The target is a DUF3775 domain-containing protein from an unclassified Novosphingobium.

Target sequence: MPTLTITPDSAFEILLKARLYDVKVPQSDPDSGSNPSDDNGVDTLEFGAHDDTRHELVSAISDLNDDEQADLVALILVGRGDFTLAQWREAREAANDVGRAQIPDMIVGIPLVSDYLEEGLSLFNESLADYIDRH

Starting binder: GVEFVRRAFERYKKDQIALDRFIAREGEKLSIEELEVLIELLEKNDYPPEDVMVLRFWLRKAREAQ

Predicted complex (target, then binder):
């Protein structure tokens, strides 16, 4: 089994931020000052909280070093099924075809990325339930 | 052949998750010509960079194996 450079705690922190951003985008939880009858206002008010969540996710990924980011990409791709765990080296190498500055925005834009990341971590015997139990 | 990937793109172009799953399932098996066509279709239609990244990896591997 390959060895992860990214710690499980860091990966699960990113997973939870991605889950908040990715799965619950339609959750309408407008801030005070919301104008629900104005469709232009919906984008500003609702996506203001969504933009903050996106920024936090991008920042958390950007704070990872290059090896950690490659592990994160590889976890997602293995979880998505593009590569098997036996192809771990290939999964990490695939990230080299994207400019390093583009990786955080790429990851944030992956549909169902939190599900793929969870699946990838499970292949390394890391579970979200265990993470939650110890934090 | 090439018509296989064109039909898959037309079938899944409005359902990114289904297209992502097609790429994950089939990408390693595609020929050089099929990979080149699919990459072009994705780039022309502003599809996400992760799919292009995966296909370019398989294209490079297919070219190296030739």
């Amino acid at each position: 089994m390959p060895t992860l450079t990214i710690t499980p705690d860091s990966a699960f922190e990113i997973l939870l931020k991605a889950r908040l951003y990715d799965v619950k985008v339609p959750q309408s939880d407008p801030d005070s000052g919301s104008n629900p009858s104005d469709d232009n206002g919906v984008d500003t008010l609702e996506f203001g909280a969504h933009d903050d969540t996106r920024h936090e996710l991008v920042s958390a990924i950007s704070d990872l070093n290059d090896d950690e980011q490659a592990d994160l990409v590889a976890l997602i791709l293995v979880g998505r099924g593009d590569f098997t765990l036996a192809q771990w080296r290939e999964a990490r190498e695939a990230a080299n075809d994207v400019g390093r500055a583009q990786i955080p925005d790429m990851i944030v834009g992956i549909p169902l990325v939190s599900d793929y990341l969870e699946e990838g971590l499970s292949l390394f015997n890391e579970s979200l339930a265990d993470y939650i139990d110890r934090h | 052949g090439v018509e296989f990937v064109r039909r898959a793109f037309e079938r899944y172009k409005k359902d990114q998750i289904a297209l992502d799953r097609f790429i994950a399932r089939e990408g390693e098996k595609l020929s050089i010509e099929e990979l080149e066509v699919l990459i072009e279709l994705l780039e022309k239609n502003d599809y996400p960079p992760e799919d292009v990244m995966v296909l370019r990896f398989w294209l490079r591997k297919a070219r190296e194996a030739q």

All the structures and effects on binding described here are computed, and none has been measured in a lab.

## Step 1: Q16→L, I17→V and E28→M

What happens when the binder's second helix takes Q16→L, I17→V and E28→M together? In the starting design, our first parent, Q16 rests against the target's P111, I17 against its L112, and E28 hydrogen bonds to its Q87.

Predicted affinity is much lower, and the variant has no reliable placement on the target. Methionine is a poor stand-in for glutamate's hydrogen bond, which may matter, but the three substitutions cannot be judged separately.

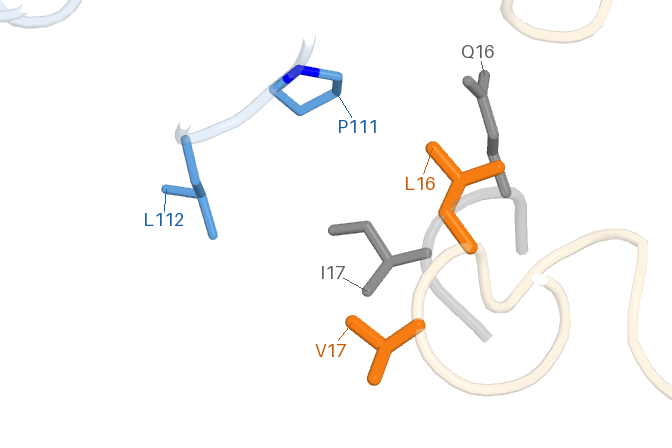
Binder substitutions I17→V and Q16→L near target P111 and L112, with old side chains in gray, new ones in orange and target residues in blue. Here and below, any dashes link polar atoms that lie close in one sampled model; the text follows the consensus of the predictions, so the two can differ.

## Step 2: I23→R, E50→R and D51→Y

How does the binder respond to I23→R, E50→R and D51→Y? I23 grazes the target's D82. On the fourth helix, E50 lies against target M106 and I110, and D51 forms a salt bridge with target R80.

This variant has far lower predicted affinity. R23 pairs with D82 but sits near the like-charged R80. R50 contacts M106 and hydrogen bonds to the backbone of target G109, while Y51 only brushes P111. Binder V54 gains target F83, but P49 loses M106 and M53 loses target L77. Charge repulsion and disturbed packing are both plausible causes.

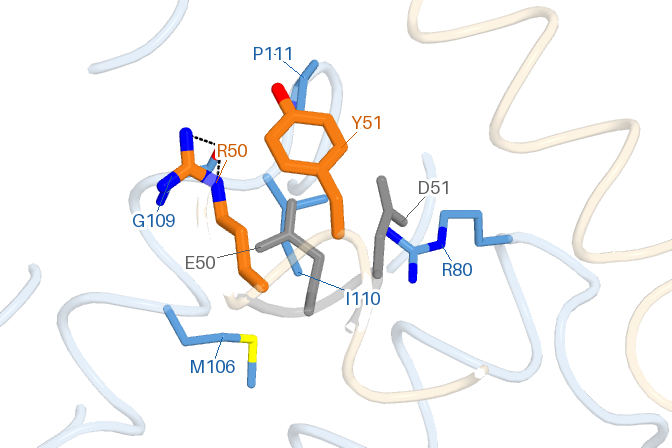
E50→R and D51→Y with target R80, M106, G109, I110 and P111.

## Step 3: V54→L

What does one more carbon do at position 54? V54→L enlarges a fourth-helix residue that nestles against the target's L77 and D82.

Predicted affinity drops sharply, with no dependable bound structure. Leucine is hydrophobic too, so the likely problem is shape: it reaches farther than valine, perhaps into space the target already fills.

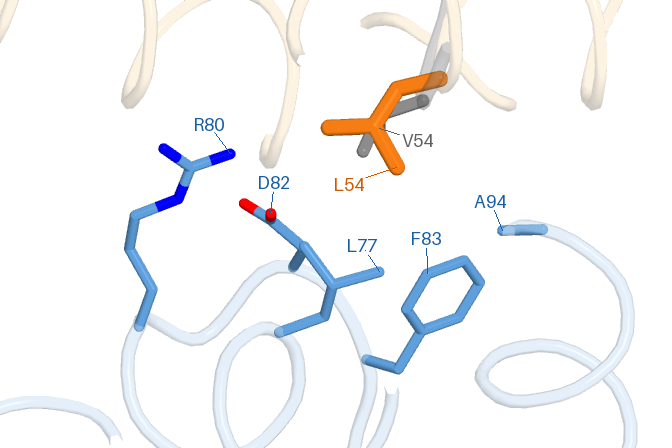
V54→L with target L77, R80, D82, F83 and A94.

## Step 4: D20→Y

How does an aromatic ring fare at position 20? D20→Y replaces a second-helix aspartate that lies against the target's R80 and forms a salt bridge with it.

The result is much lower predicted affinity and an uncertain binding position. Tyrosine can stack on arginine, but there may be too little room here for its ring.

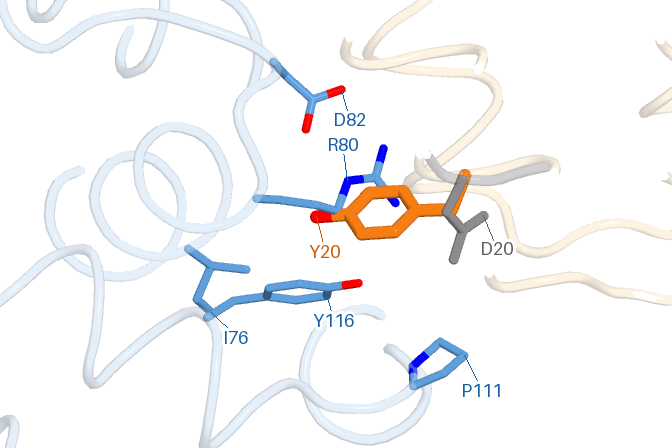
D20→Y laid onto the parent's pose, with target I76, R80, D82, P111 and Y116.

## Step 5: I17→P

What comes of I17→P, at the second-helix residue that contacts the target's L112?

Predicted affinity is far lower. P17 finds no lasting partner, and the same helix loses its contacts from Q16 to target P111, D20 to R80 and E28 to Q87. Binder M53 and R56 now lean on target D97. Proline lacks the backbone NH that a helix uses for hydrogen bonding, so it probably distorts this one.

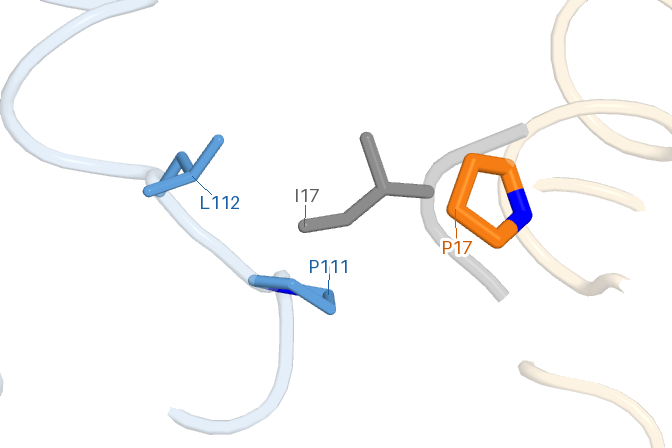
I17→P beside target P111 and L112.

## Step 6: D20→E

Does length matter if the charge stays the same? D20→E extends the acid that sits against the target's R80 and pairs with it.

Predicted affinity is lower. E20 keeps the salt bridge but not the close packing, and binder Q16, I17 and A24 lose target P111, L112 and D82. On the fourth helix, M53 gains target D97 and R60 bonds to the backbone of target E93, while K61 nears the like-charged target R89. The longer side chain seems to push the second helix away.

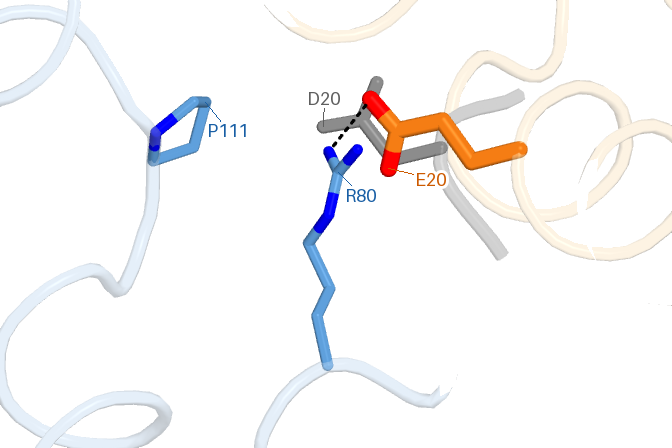
D20→E with target R80 and P111.

## Step 7: D51→N

What is the effect of removing a charge while keeping the shape? D51→N turns the aspartate that bridges to the target's R80 into a neutral amide.

Predicted affinity is higher, and this variant becomes the parent. N51 has no consistent target contact, but its neighbor E50 takes over the salt bridge to R80. Binder M53 gains target A95 and loses L77. With D20 and E50 both able to pair with R80, a third acid may have been surplus, costly to bury and repelled by the others.

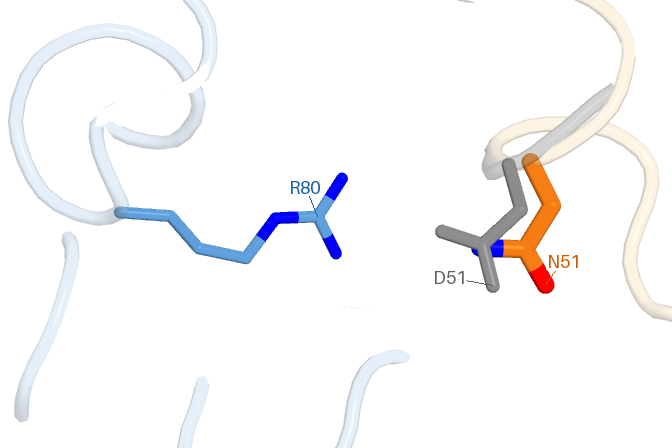
D51→N next to target R80.

## Step 8: E28→L

What if position 28 turns hydrophobic? E28→L replaces the second-helix glutamate that hydrogen bonds to the target's Q87.

The model gives a much lower affinity. L28 only skims Q87, binder M53 loses target A95, and binder R60 gains a salt bridge to target E93. Leucine cannot hydrogen bond through its side chain, so this lone substitution suggests that the polar link to Q87 is valuable.

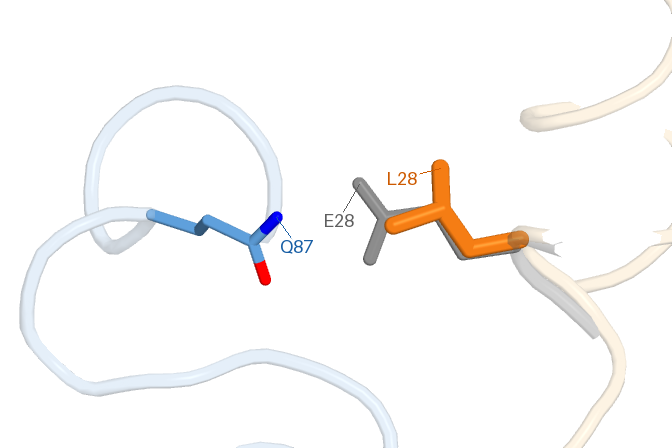
E28→L facing target Q87.

## Step 9: R56→I

How does R56→I turn out? This fourth-helix arginine makes only glancing contact with the target's D97.

Predicted affinity falls steeply, and no convincing complex forms. So faint a contact does not explain the loss. The arginine may offer longer-range attraction to the acidic target surface, or support the binder's own fold.

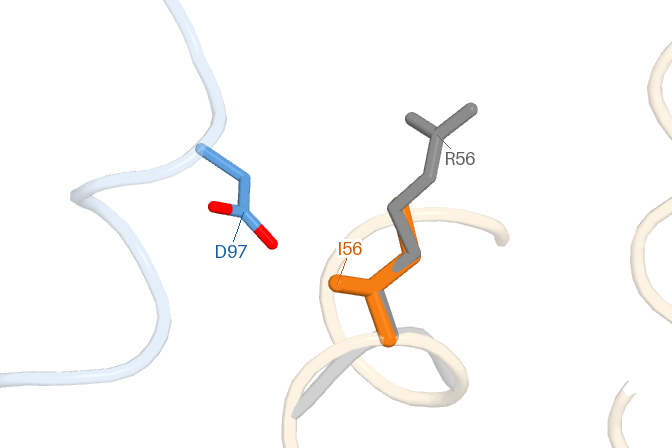
R56→I laid onto the parent's pose, near target D97.

## Step 10: R60→H

What does histidine do one turn farther along? R60→H replaces the binder arginine that forms a salt bridge with the target's D97.

Here predicted affinity is far lower, and the binder's position is unresolved. Histidine is shorter and mostly uncharged at neutral pH, so it probably cannot maintain the pairing.

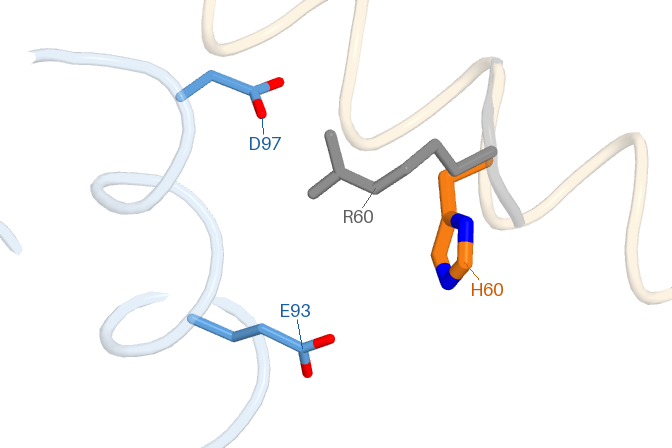
R60→H laid onto the parent's pose, with target E93 and D97.

## Step 11: I17→V, R25→Q and E50→V

What do I17→V, R25→Q and E50→V do in combination? In the parent, I17 touches target P111 and L112, and R25 has no regular partner on the target. E50 bridges to target R80 while lying against M106 and I110.

The trio has higher predicted affinity, and all three substitutions carry into the new parent. V17 keeps L112, Q25 stays clear of the target, and V50 retains M106 and I110. Binder N51 now hydrogen bonds to R80. Valine plausibly suits those two hydrophobic neighbors better than glutamate does, though no single substitution can be credited. The result also makes I17→V a less likely culprit in step 1.

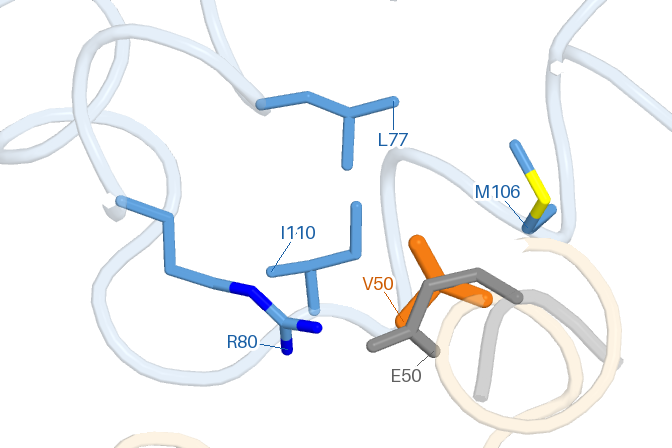
E50→V with target L77, R80, M106 and I110.

## Step 12: Q16→N

What follows from shortening the amide at position 16? Q16→N alters the second-helix residue resting on the target's P111.

Predicted affinity is essentially unchanged, and the parent keeps Q16. N16 only just reaches P111, which suggests that this contact contributes little.

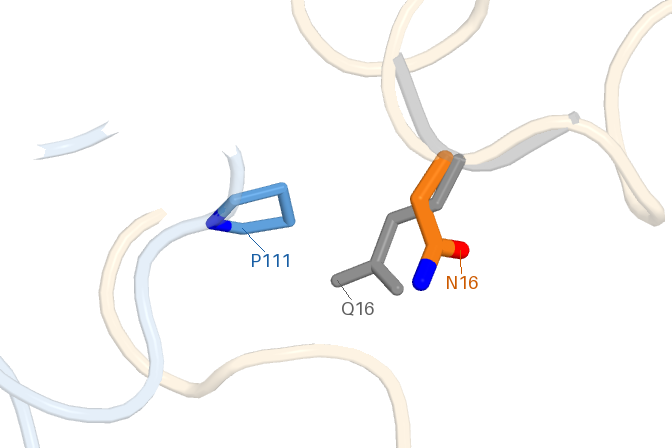
Q16→N beside target P111.

## Step 13: A24→W, V50→P and M53→V

How do A24→W, V50→P and M53→V affect the fit? A24 sits against the target's loop residues G81 and D82, and V50 against its M106 and I110. M53 spans target L77, A94, V98 and M106.

Much lower affinity is predicted, with no trustworthy pose. Tryptophan may crowd the loop, proline may alter the start of the fourth helix, and valine lacks methionine's reach. Any or all could be responsible.

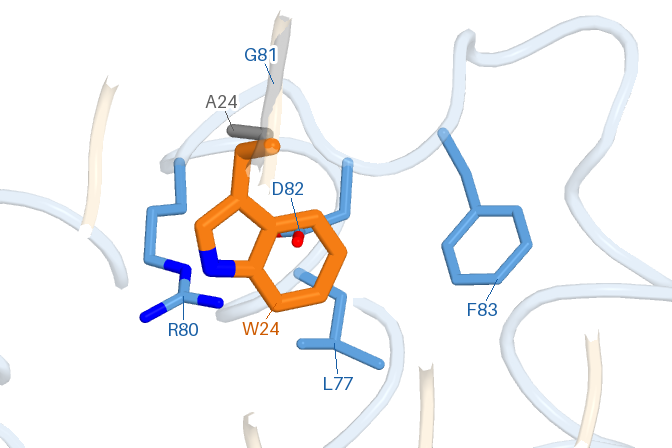
A24→W laid onto the parent's pose, with target L77, R80, G81, D82 and F83.

## Step 14: F57→G

What happens when position 57 has no side chain? F57→G removes a fourth-helix ring that lies against the target's F83, E90 and A94.

Predicted affinity ends up far lower. G57 makes no sustained contact, and a new salt bridge from binder K61 to target E90 does not compensate. The ring probably supplies important buried surface, and glycine may also loosen the helix.

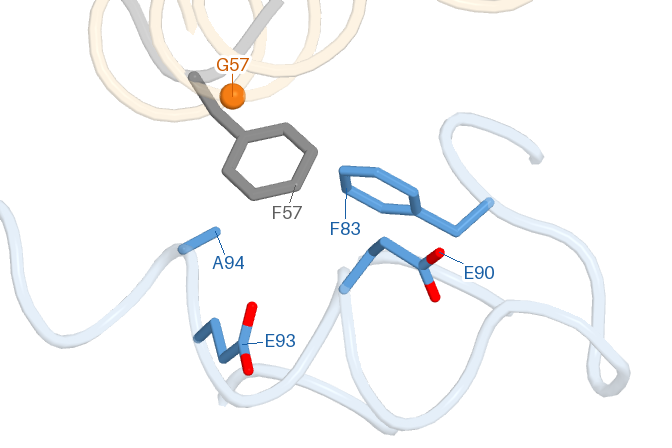
F57→G with target F83, E90, E93 and A94.

## Step 15: D20→G

And what happens when position 20 has none? D20→G removes the aspartate that presses against the target's R80 and forms a salt bridge with it.

Predicted affinity comes out higher, making this the new parent. G20 hardly meets R80, but binder A24 now packs against that arginine and binder P48 reaches target P111. The contacts from Q16 to P111 and from P49 to target M106 disappear. Since tyrosine and glutamate both lower predicted affinity here, space seems to matter more than charge, perhaps letting the binder settle closer around R80.

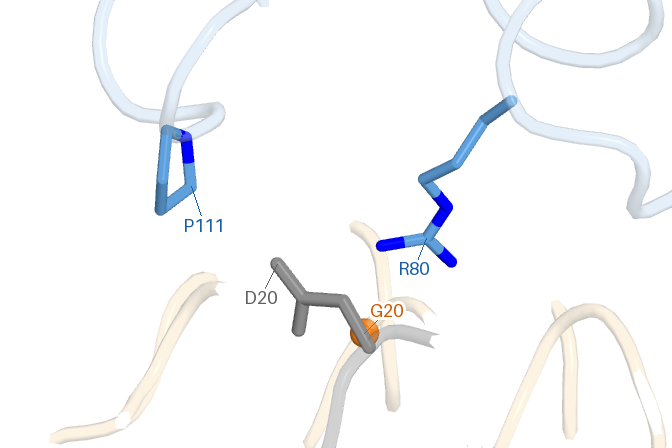
D20→G with target R80 and P111.

## Step 16: V50→A, V54→N and R60→M

How does the fourth helix respond to V50→A, V54→N and R60→M? V50 contacts target M106 and I110, V54 contacts L77 and D82, and R60 pairs with D97.

The variant scores a far lower predicted affinity and lacks a well-defined binding mode. Alanine offers less hydrophobic surface, asparagine puts a polar group against L77, and methionine cannot form a salt bridge. Their separate costs are unknown.

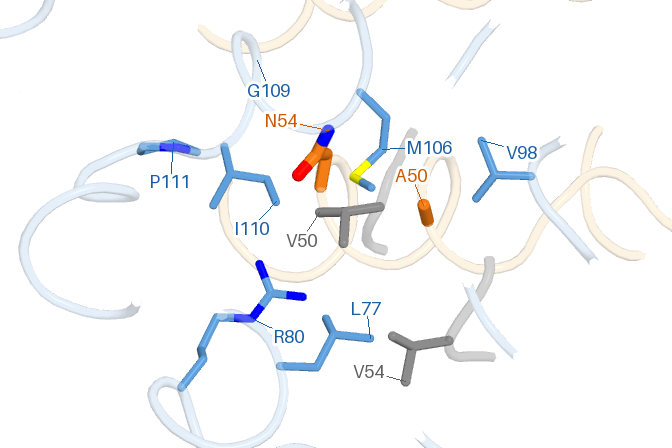
V50→A and V54→N with target L77, R80, V98, M106, G109, I110 and P111.

## Step 17: A24→L, E28→Y and R60→D

What do A24→L, E28→Y and R60→D bring? A24 is tucked against target R80, G81 and D82, E28 hydrogen bonds to Q87, and R60 bridges to D97.

Predicted affinity is much lower, and the binder cannot be placed with confidence. Leucine may be too large, tyrosine may disrupt the Q87 bond, and aspartate would be expected to repel D97. This step cannot tell those effects apart.

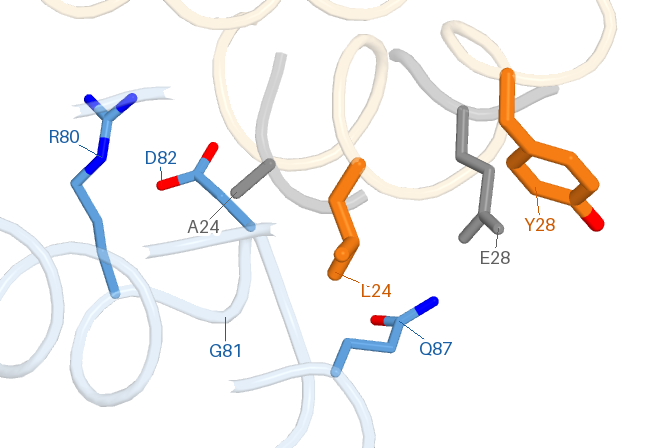
A24→L and E28→Y with target R80, G81, D82 and Q87.

## What this target wants

The best design comes from step 15 and carries I17→V, D20→G, R25→Q, E50→V and D51→N. Its interface is modelled with confidence, and its predicted affinity is far higher than the starting design's.

Final binder: GVEFVRRAFERYKKDQVALGRFIAQEGEKLSIEELEVLIELLEKNDYPPVNVMVLRFWLRKAREAQ

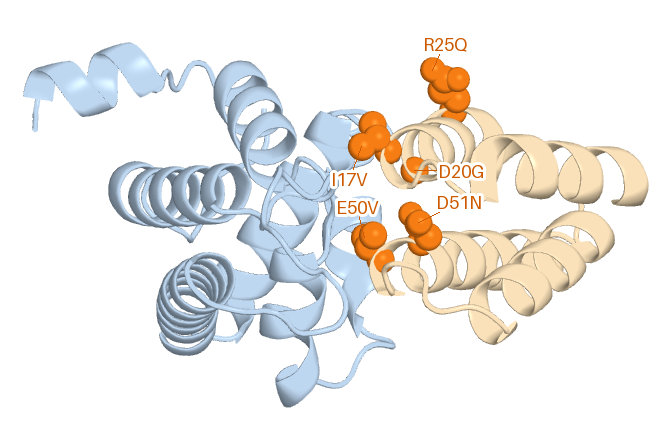
The final complex, with the target in pale blue, the binder in pale orange and side chains that differ from the start as orange spheres.

The predictions favor a closely fitted hydrophobic face on the binder's fourth helix. That means compact valines at 50, against target M106 and I110, and at 54, against L77 and D82, along with an aromatic ring at 57 against F83 and A94. M53 reaches across target A94, A95, V98 and M106, and W58 adds to the F83 contact, though neither is tested alone. From the second helix, valine at 17 is enough to reach target L112.

Around the target's R80, the predictions favor small or neutral binder residues over a cluster of acids: glycine at 20, asparagine at 51 and probably alanine at 24. Elsewhere they favor keeping binder E28 for target Q87, R60 for target D97, and R56 for reasons its contacts leave unclear. They disfavor extra bulk at 20 or 54, proline at 17, and the loss of the ring at 57.